Side-chain changes in a minibinder against a family I36 peptidase inhibitor

The target, a family I36 peptidase inhibitor from Streptomycetaceae, poses a mixed chemical problem. Its site combines a strand whose backbone offers hydrogen bonds with loops bearing aromatic, aliphatic and charged side chains. A binder has to cover the nonpolar surface while finding partners for the polar groups it takes out of water. Every structure and outcome here comes from a structural model, so the effects are plausible predictions that no measurement has verified.

Target sequence: MHGFGYKRAAAAAAATAAGLLLGLAPTSASATSGPIAVDRGDSRCTTAGSLCVFETEWFTGRTALYRDVDTDCVTAPYGILANINMTDRPVTFYKNTDCTGPSTTEPAGNLHSWKSLGPMYSFHA

Starting minibinder, 63 residues: MTKEDKKHFKEVLKKVNALTAEEVPKKGDFSSLNKSQRKPFVEELKKKGVKLPPVFENLAKVQ

Predicted structure:
């Protein structure tokens, strides 16, 4: 090891400056994790960091859970009529399967149902 | 909750209260509800006798 500065290698200084800052980068690099098919009552849908999308307007039917939702477009596995956005970022849902067309944005921490808008087929953060 | 959030929530509840317990799940268009509004909303649905989606049971327990 290279020598001088080992007293300041009191790991706190080196770890706080370099290691933790590098740890912040992964939030934008990861592709969206999911879908995970879950039961419509799955407690993970109310856990911080998760996005759950529901086939029906009353938060039932086929239910898919996603994590680490980012700017990459995700094609939904079915038409989405309700969501619970427990992530820390807004998520935009689109009528088309490729994140084009009419859209609605779900703020971080919100839930919503939109039967009159009709089903949404893709999304990104 | 801000004054704007409280006003929004009162409007959401007014629309729900205009419906029967059986009609609420069928309406299908509920305004986006933020974190502070979820538990009070679920509690109002329970008072009205609405059959809750299963995931809402977890919302009532946590907050």
């Amino acid at each position: 090891m290279h020598g001088f500065g080992y007293k300041r290698a009191a790991a706190a200084a080196a770890a706080t400056a370099a290691g933790l800052l590098l740890g912040l980068a992964p939030t934008s690099a990861s592709a969206t994790s999911g879908p995970i098919a879950v039961d419509r009552g799955d407690s993970r849908c109310t856990t911080a960091g998760s996005l759950c999308v529901f086939e029906t307007e009353w938060f039932t039917g086929r239910t898919a859970l996603y994590r680490d939702v980012d700017t990459d477009c995700v094609t939904a596995p079915y038409g989405i009529l309700a969501n619970i956005n427990m992530t820390d970022r807004p998520v935009t849902f689109y009528k088309n399967t490729d994140c084009t067309g009419p859209s609605t944005t779900e703020p971080a921490g919100n839930l919503h149902s939109w039967k009159s808008l009709g089903p949404m087929y893709s999304f990104h953060a | 909750m801000t004054k704007e959030d409280k006003k929004h929530f009162k409007e959401v509840l007014k629309k729900v209260n205009a419906l029967t317990a059986e009609e609420v799940p069928k309406k299908g268009d509920f305004s986006s509800l933020n974190k502070s509004q979820r538990k009070p909303f679920v509690e109002e649905l329970k008072k009205k006798g609405v059959k809750l989606p299963p995931v809402f049971e977890n919302l009532a327990k946590v907050q």

Initially, the binder's short strand pairs with target Leu111 and Ser113. Binder Val24, Pro25, Phe30, Leu45 and Pro53 gather around target Trp58, and the binder's fourth helix lies against target Phe54, Phe59 and Ile84. Each step alters the parent, meaning the best design so far, and all changes are in the binder.

Step 1. Together, p.Phe30Gln and p.Ser32Leu are predicted to destabilize the complex severely. In the parent's strand, Phe30 rests against target Trp58, and Ser32 hydrogen-bonds to target Glu106 and Asn110. The variant gives up both the ring and the hydroxyl, and it cannot be placed reliably on the target. Either loss could be responsible, and neither change is kept.

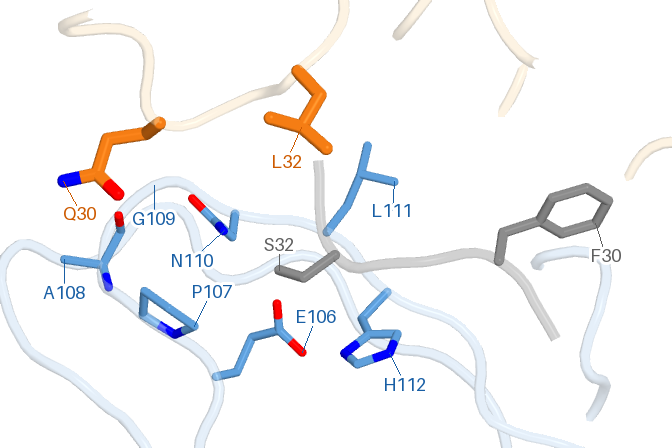
Changes p.Phe30Gln and p.Ser32Leu, laid onto the parent's pose near target Glu106, Asn110 and His112, with old side chains gray, new ones orange and target residues blue. Here and below, any dashes link polar atoms that lie close in one sampled model; the text counts only contacts that most of the models share.

Step 2. With p.Phe30Leu and p.Phe56His, computed binding goes down sharply. The parent's two phenylalanines, in the strand and fourth helix, meet target Trp58 and Phe59 respectively. Leucine lacks a flat face and histidine is more polar, so both contacts may suffer, but no dependable pose emerges to show this. The parent stays.

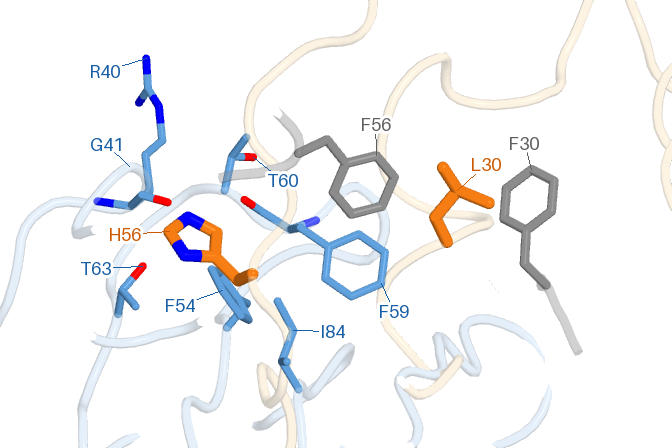
Changes p.Phe30Leu and p.Phe56His, overlaid on the parent's pose, with target Phe54, Phe59 and Ile84.

Step 3. The pair p.Ser32Leu and p.Val50Ala is predicted to be damaging. Leu32 contacts target Leu111 and bonds through its backbone to Asn110 and Leu111, but cannot reproduce serine's side-chain hydrogen bonds. Binder Leu33 loses its own backbone pairing with Leu111, suggesting that the strand slips. In a loop, Ala50 gives up valine's marginal touch on target Trp58. Both changes are dropped.

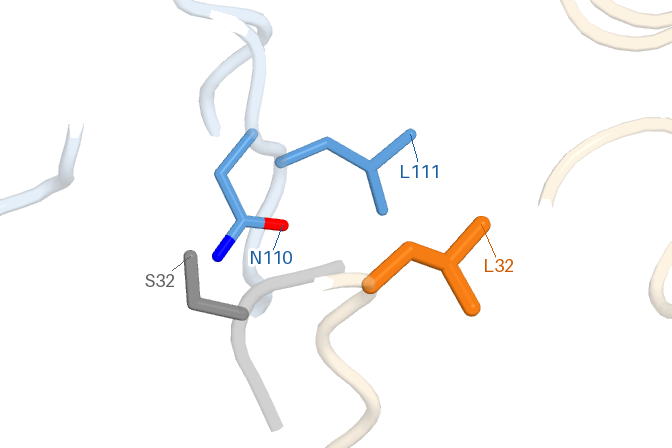
Change p.Ser32Leu beside target Asn110 and Leu111, with the old binder laid onto the new pose.

Step 4. Combining p.Phe30Met with p.Pro53Tyr lowers computed binding greatly. In the parent, Phe30 touches target Trp58, and the loop residue Pro53 touches both Trp58 and Phe59. A flexible methionine and a bulky tyrosine may disrupt this cluster, although the variant's position is too uncertain to tell. The starting design remains the parent.

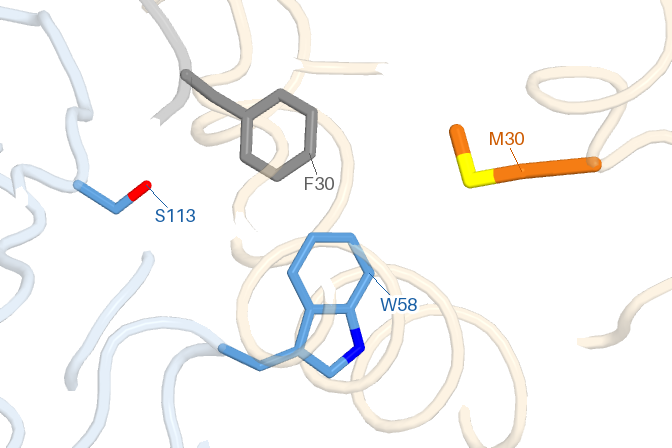
Change p.Phe30Met, superimposed on the parent's pose near target Trp58 and Ser113.

Step 5. The changes p.Arg38Trp and p.Val55Ile are predicted to stabilize the complex. In the third helix, Arg38 touches target Leu111 and hydrogen-bonds to the Gly109 backbone, whereas Trp38 spreads across target Ile84, Met86, Asn110 and Leu111. Binder Lys35 now pairs with Gly109 through its backbone. In the fourth helix, Ile55 keeps valine's contacts with target Phe54 and Ile84 and adds Gly41, Cys45 and Thr46. Fuller burial of nonpolar surface probably helps, though the credit cannot be divided. Both changes enter the parent.

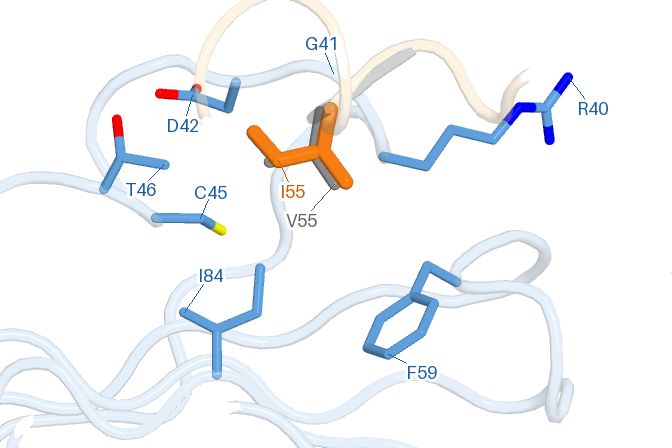
Change p.Val55Ile among target Gly41, Cys45, Thr46 and Ile84.

Step 6. Introducing p.Ile55Arg and p.Val62Phe is predicted to be very damaging. Ile55 occupies a largely nonpolar spot by target Phe54 and Ile84, and Val62, in the binder's tail, lies on target Thr46 and Met86. A buried charge or an oversized ring could explain why the model finds no convincing arrangement. Neither change is retained.

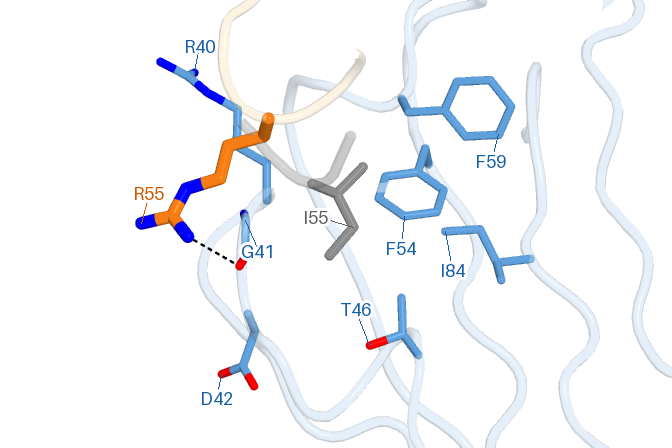
Change p.Ile55Arg with target Arg40, Asp42, Phe54 and Ile84.

Step 7. With p.Leu45Val and p.Leu59Phe, the complex is predicted to be far less stable. Leu45, in the third helix, contacts target Trp58, while Leu59, in the fourth, contacts target Leu111. Valine is shorter and less suited to a helix, and phenylalanine needs more room, but without a reliable pose these remain guesses. The parent is unchanged.

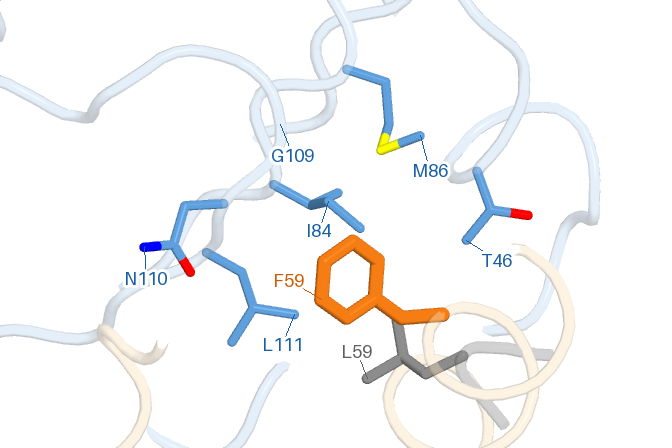
Change p.Leu59Phe near target Thr46, Ile84, Met86 and Leu111.

Step 8. On its own, p.Val24Ser brings computed binding down. Valine in the second helix leans on target Trp58, whereas serine makes no lasting contact with the target. A new contact between binder Asn58 and target Thr46 does not compensate. Nonpolar cover on the tryptophan appears useful, and Val24 stays.

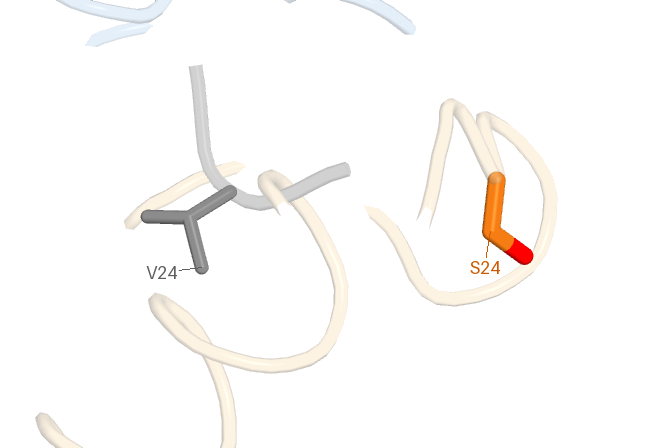
Change p.Val24Ser, with the old binder laid onto the new pose and no target residue near enough to draw.

Step 9. Together, p.Gly28Met and p.Ser31Ile are predicted to be highly advantageous. Ser31 only grazes target Leu111 and His112, but Ile31 packs against Trp58 and pairs its backbone with Ser113. In the preceding loop, Met28 loses glycine's backbone bond to Ser113 and merely brushes target Glu57. Binder Phe30 now lies against target His112, Trp114 and Leu117. The strand seems to settle differently, with a branched, strand-favoring residue covering Trp58, although neither change is tested alone. Both are carried forward.

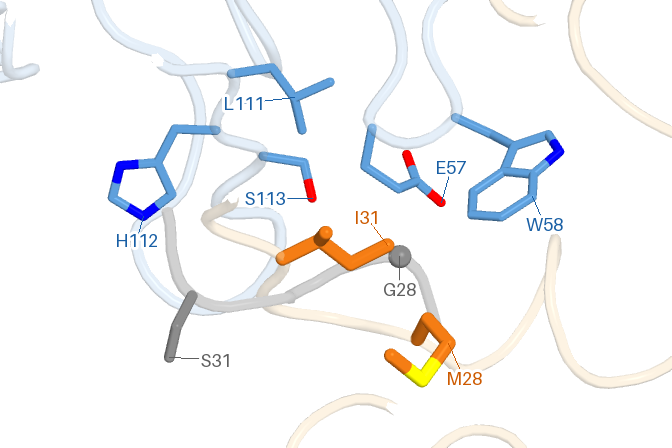
Changes p.Gly28Met and p.Ser31Ile with target Glu57, Trp58, His112 and Ser113.

Step 10. The single change p.Phe56Leu is predicted to destabilize the complex strongly. Phenylalanine contacts target Phe59, and leucine reaches both Phe59 and Trp58. Nearby, however, binder Lys51 loses its backbone hydrogen bond to Trp58, and binder Ile55 leaves target Thr46. The ring's shape may seat the fourth helix in a way that hydrophobicity alone cannot. The parent keeps Phe56.

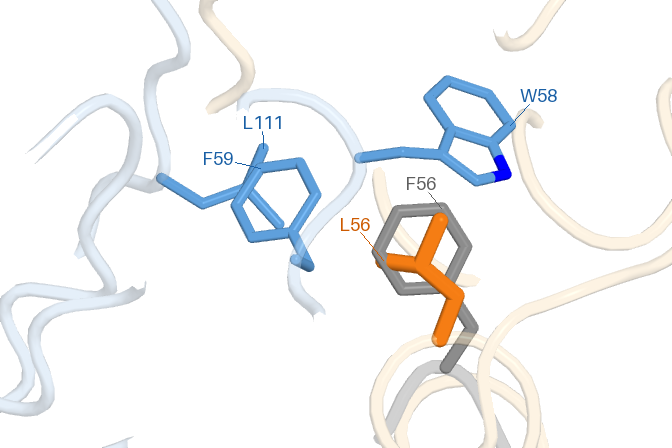
Change p.Phe56Leu beside target Trp58, Phe59 and Leu111.

Step 11. After p.Lys35Ser and p.Phe56Met, computed binding falls steeply. Ser35, in the third helix, preserves the backbone bond to target Gly109 but loses the packing of lysine's long chain against Met86 and Gly109. Met56 touches target Trp58 and Phe59, as leucine does. The result fits a preference for phenylalanine, though shortening residue 35 may contribute. Both changes are discarded.

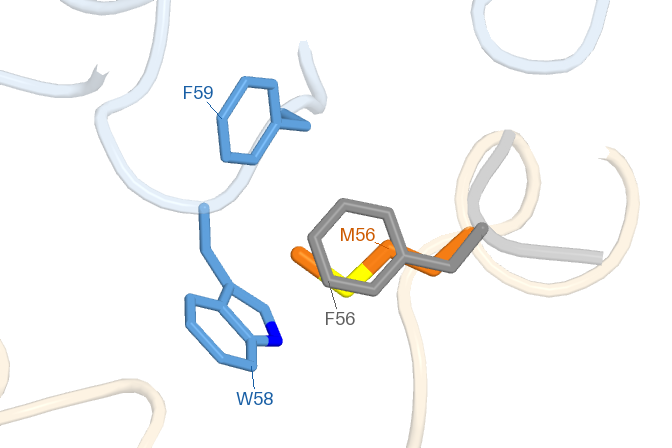
Change p.Phe56Met next to target Trp58 and Phe59.

Step 12. Alone, p.Leu45His is predicted to do severe damage. Leucine sits against target Trp58, while histidine scarcely reaches it. As in step 8, a more polar residue withdraws from the tryptophan, which suggests that this ring favors nonpolar neighbors. Leu45 remains.

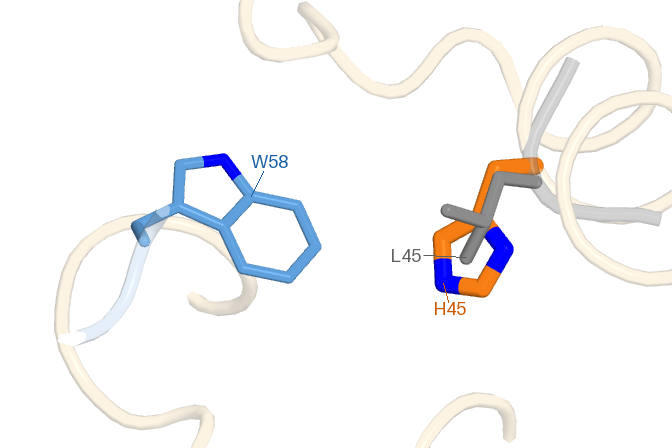
Change p.Leu45His beside target Trp58.

Step 13. Pairing p.Leu33Phe with p.Phe56Trp sends computed binding far down. Phe33 keeps the strand's packing and backbone bond with target Leu111, and Trp56 touches target Trp58 as well as Phe59. Elsewhere, binder Phe30 loses target Trp114 and Leu117, and binder Asn58 loses target Thr46. The larger rings may displace the binder, but their own contacts do not explain so large a drop. The parent stands.

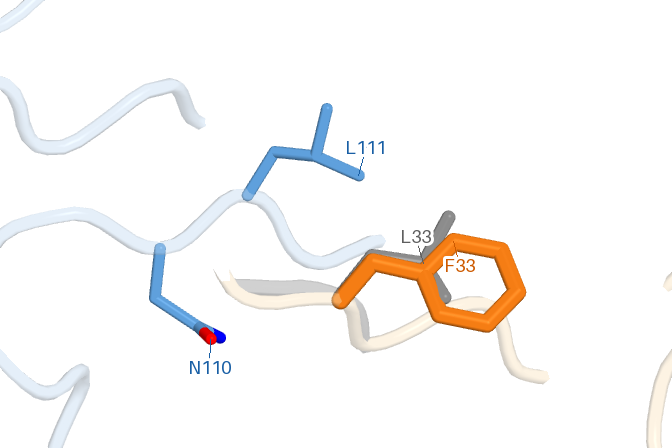
Change p.Leu33Phe with target Asn110 and Leu111.

Step 14. With p.Phe30Glu, computed binding goes up. Glutamate gives up the ring's contacts with target Trp114 and Leu117, but stays against His112 and gains a hydrogen bond to it, a natural match of carboxylate and imidazole. Steps 1, 2 and 4 also replace Phe30, but each includes a second change and starts from a parent in which Phe30 covers target Trp58. With binder Ile31 in that role, position 30 is probably free to be polar. Glu30 joins the parent.

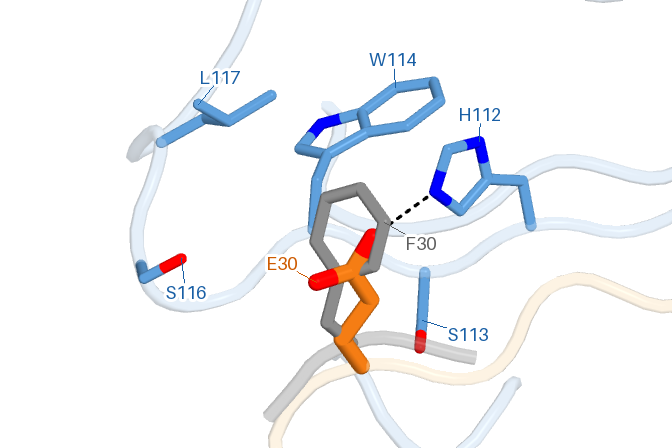
Change p.Phe30Glu near target His112, Trp114 and Leu117.

Step 15. The combination of p.Ile31Asn and p.Trp38Phe is predicted to destabilize the complex greatly. Asn31 loses both the packing on target Trp58 and the backbone pairing with Ser113, and binder Glu30 loses its hydrogen bond to target His112. Of tryptophan's contacts, Phe38 retains only target Leu111. Two parts of the interface recede at once, so their shares are unknown. Neither change is adopted.

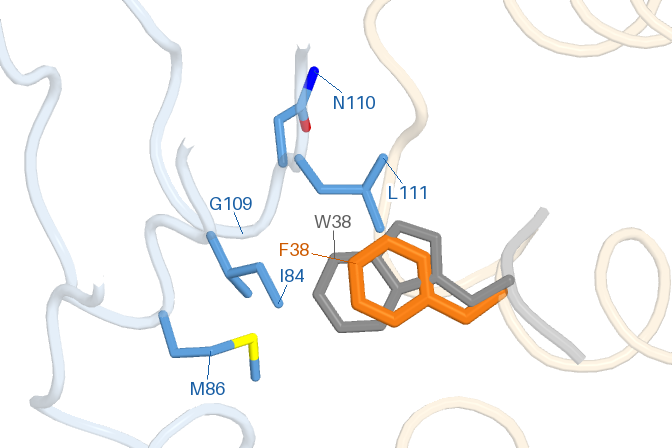
Change p.Trp38Phe with target Ile84, Met86, Asn110 and Leu111.

Step 16. Making p.Trp38His and p.Pro53Phe causes a large fall in computed binding. His38 touches target Leu111 and bonds to the Gly109 backbone, like the original arginine, but no longer covers Ile84 and Met86. Phe53 stays on target Trp58 while trading Phe59 for Thr60, and binder Lys51 loses its backbone bond to Trp58. New backbone bonds to Trp58 from binder Pro25 and Met28 apparently do not offset these losses. The parent is retained.

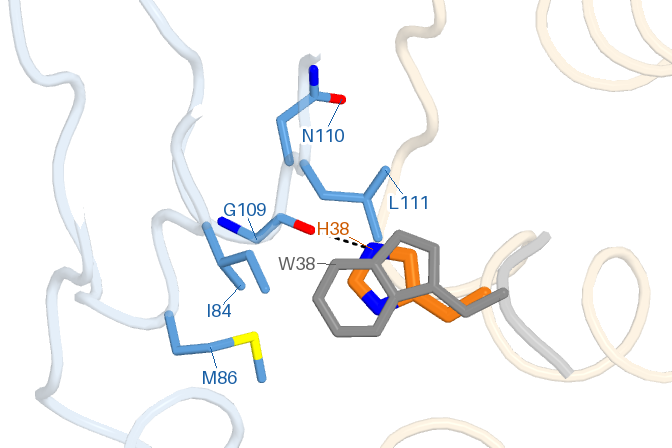
Change p.Trp38His among target Ile84, Met86, Gly109 and Leu111.

The best design overall comes from step 14. It carries p.Gly28Met, p.Phe30Glu, p.Ser31Ile, p.Arg38Trp and p.Val55Ile, has a confidently modelled interface, and is predicted to bind far better than the starting design.

Final sequence: MTKEDKKHFKEVLKKVNALTAEEVPKKMDEISLNKSQWKPFVEELKKKGVKLPPIFENLAKVQ

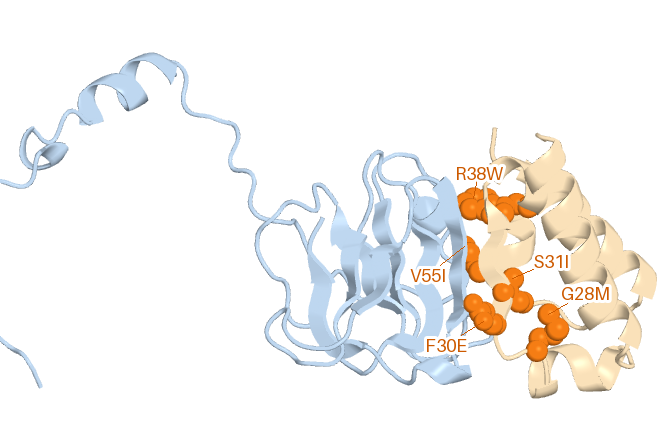
The whole final complex, with the target pale blue, the binder pale orange and side chains that differ from the start as orange spheres.

The predictions favor a binder that pairs its backbone with target Gly109, Leu111, Ser113 and Lys115, here through binder residues 35, 33, 31 and 29. They also favor a nonpolar enclosure for target Trp58, built from binder Val24, Pro25, Ile31, Leu45 and Pro53. At binder position 56, phenylalanine against target Phe59 fares better than every variant tried. A broad tryptophan at 38, over target Ile84, Met86 and Leu111, and an isoleucine at 55, by target Phe54, are favored as a pair. Polar side chains fit where they have partners, as binder Ser32 does with target Asn110, and binder Glu30 with target His112 once Ile31 covers Trp58.

The clearest things to avoid are polar replacements at binder positions 24 and 45 and leucine at 56. Paired changes also caution, less directly, against asparagine at 31, smaller rings at 38, aromatics in place of Pro53 and arginine at 55. In these models, extra bulk or an extra contact is not enough, and a side chain seems to help when it suits its patch of the target and keeps the backbones paired.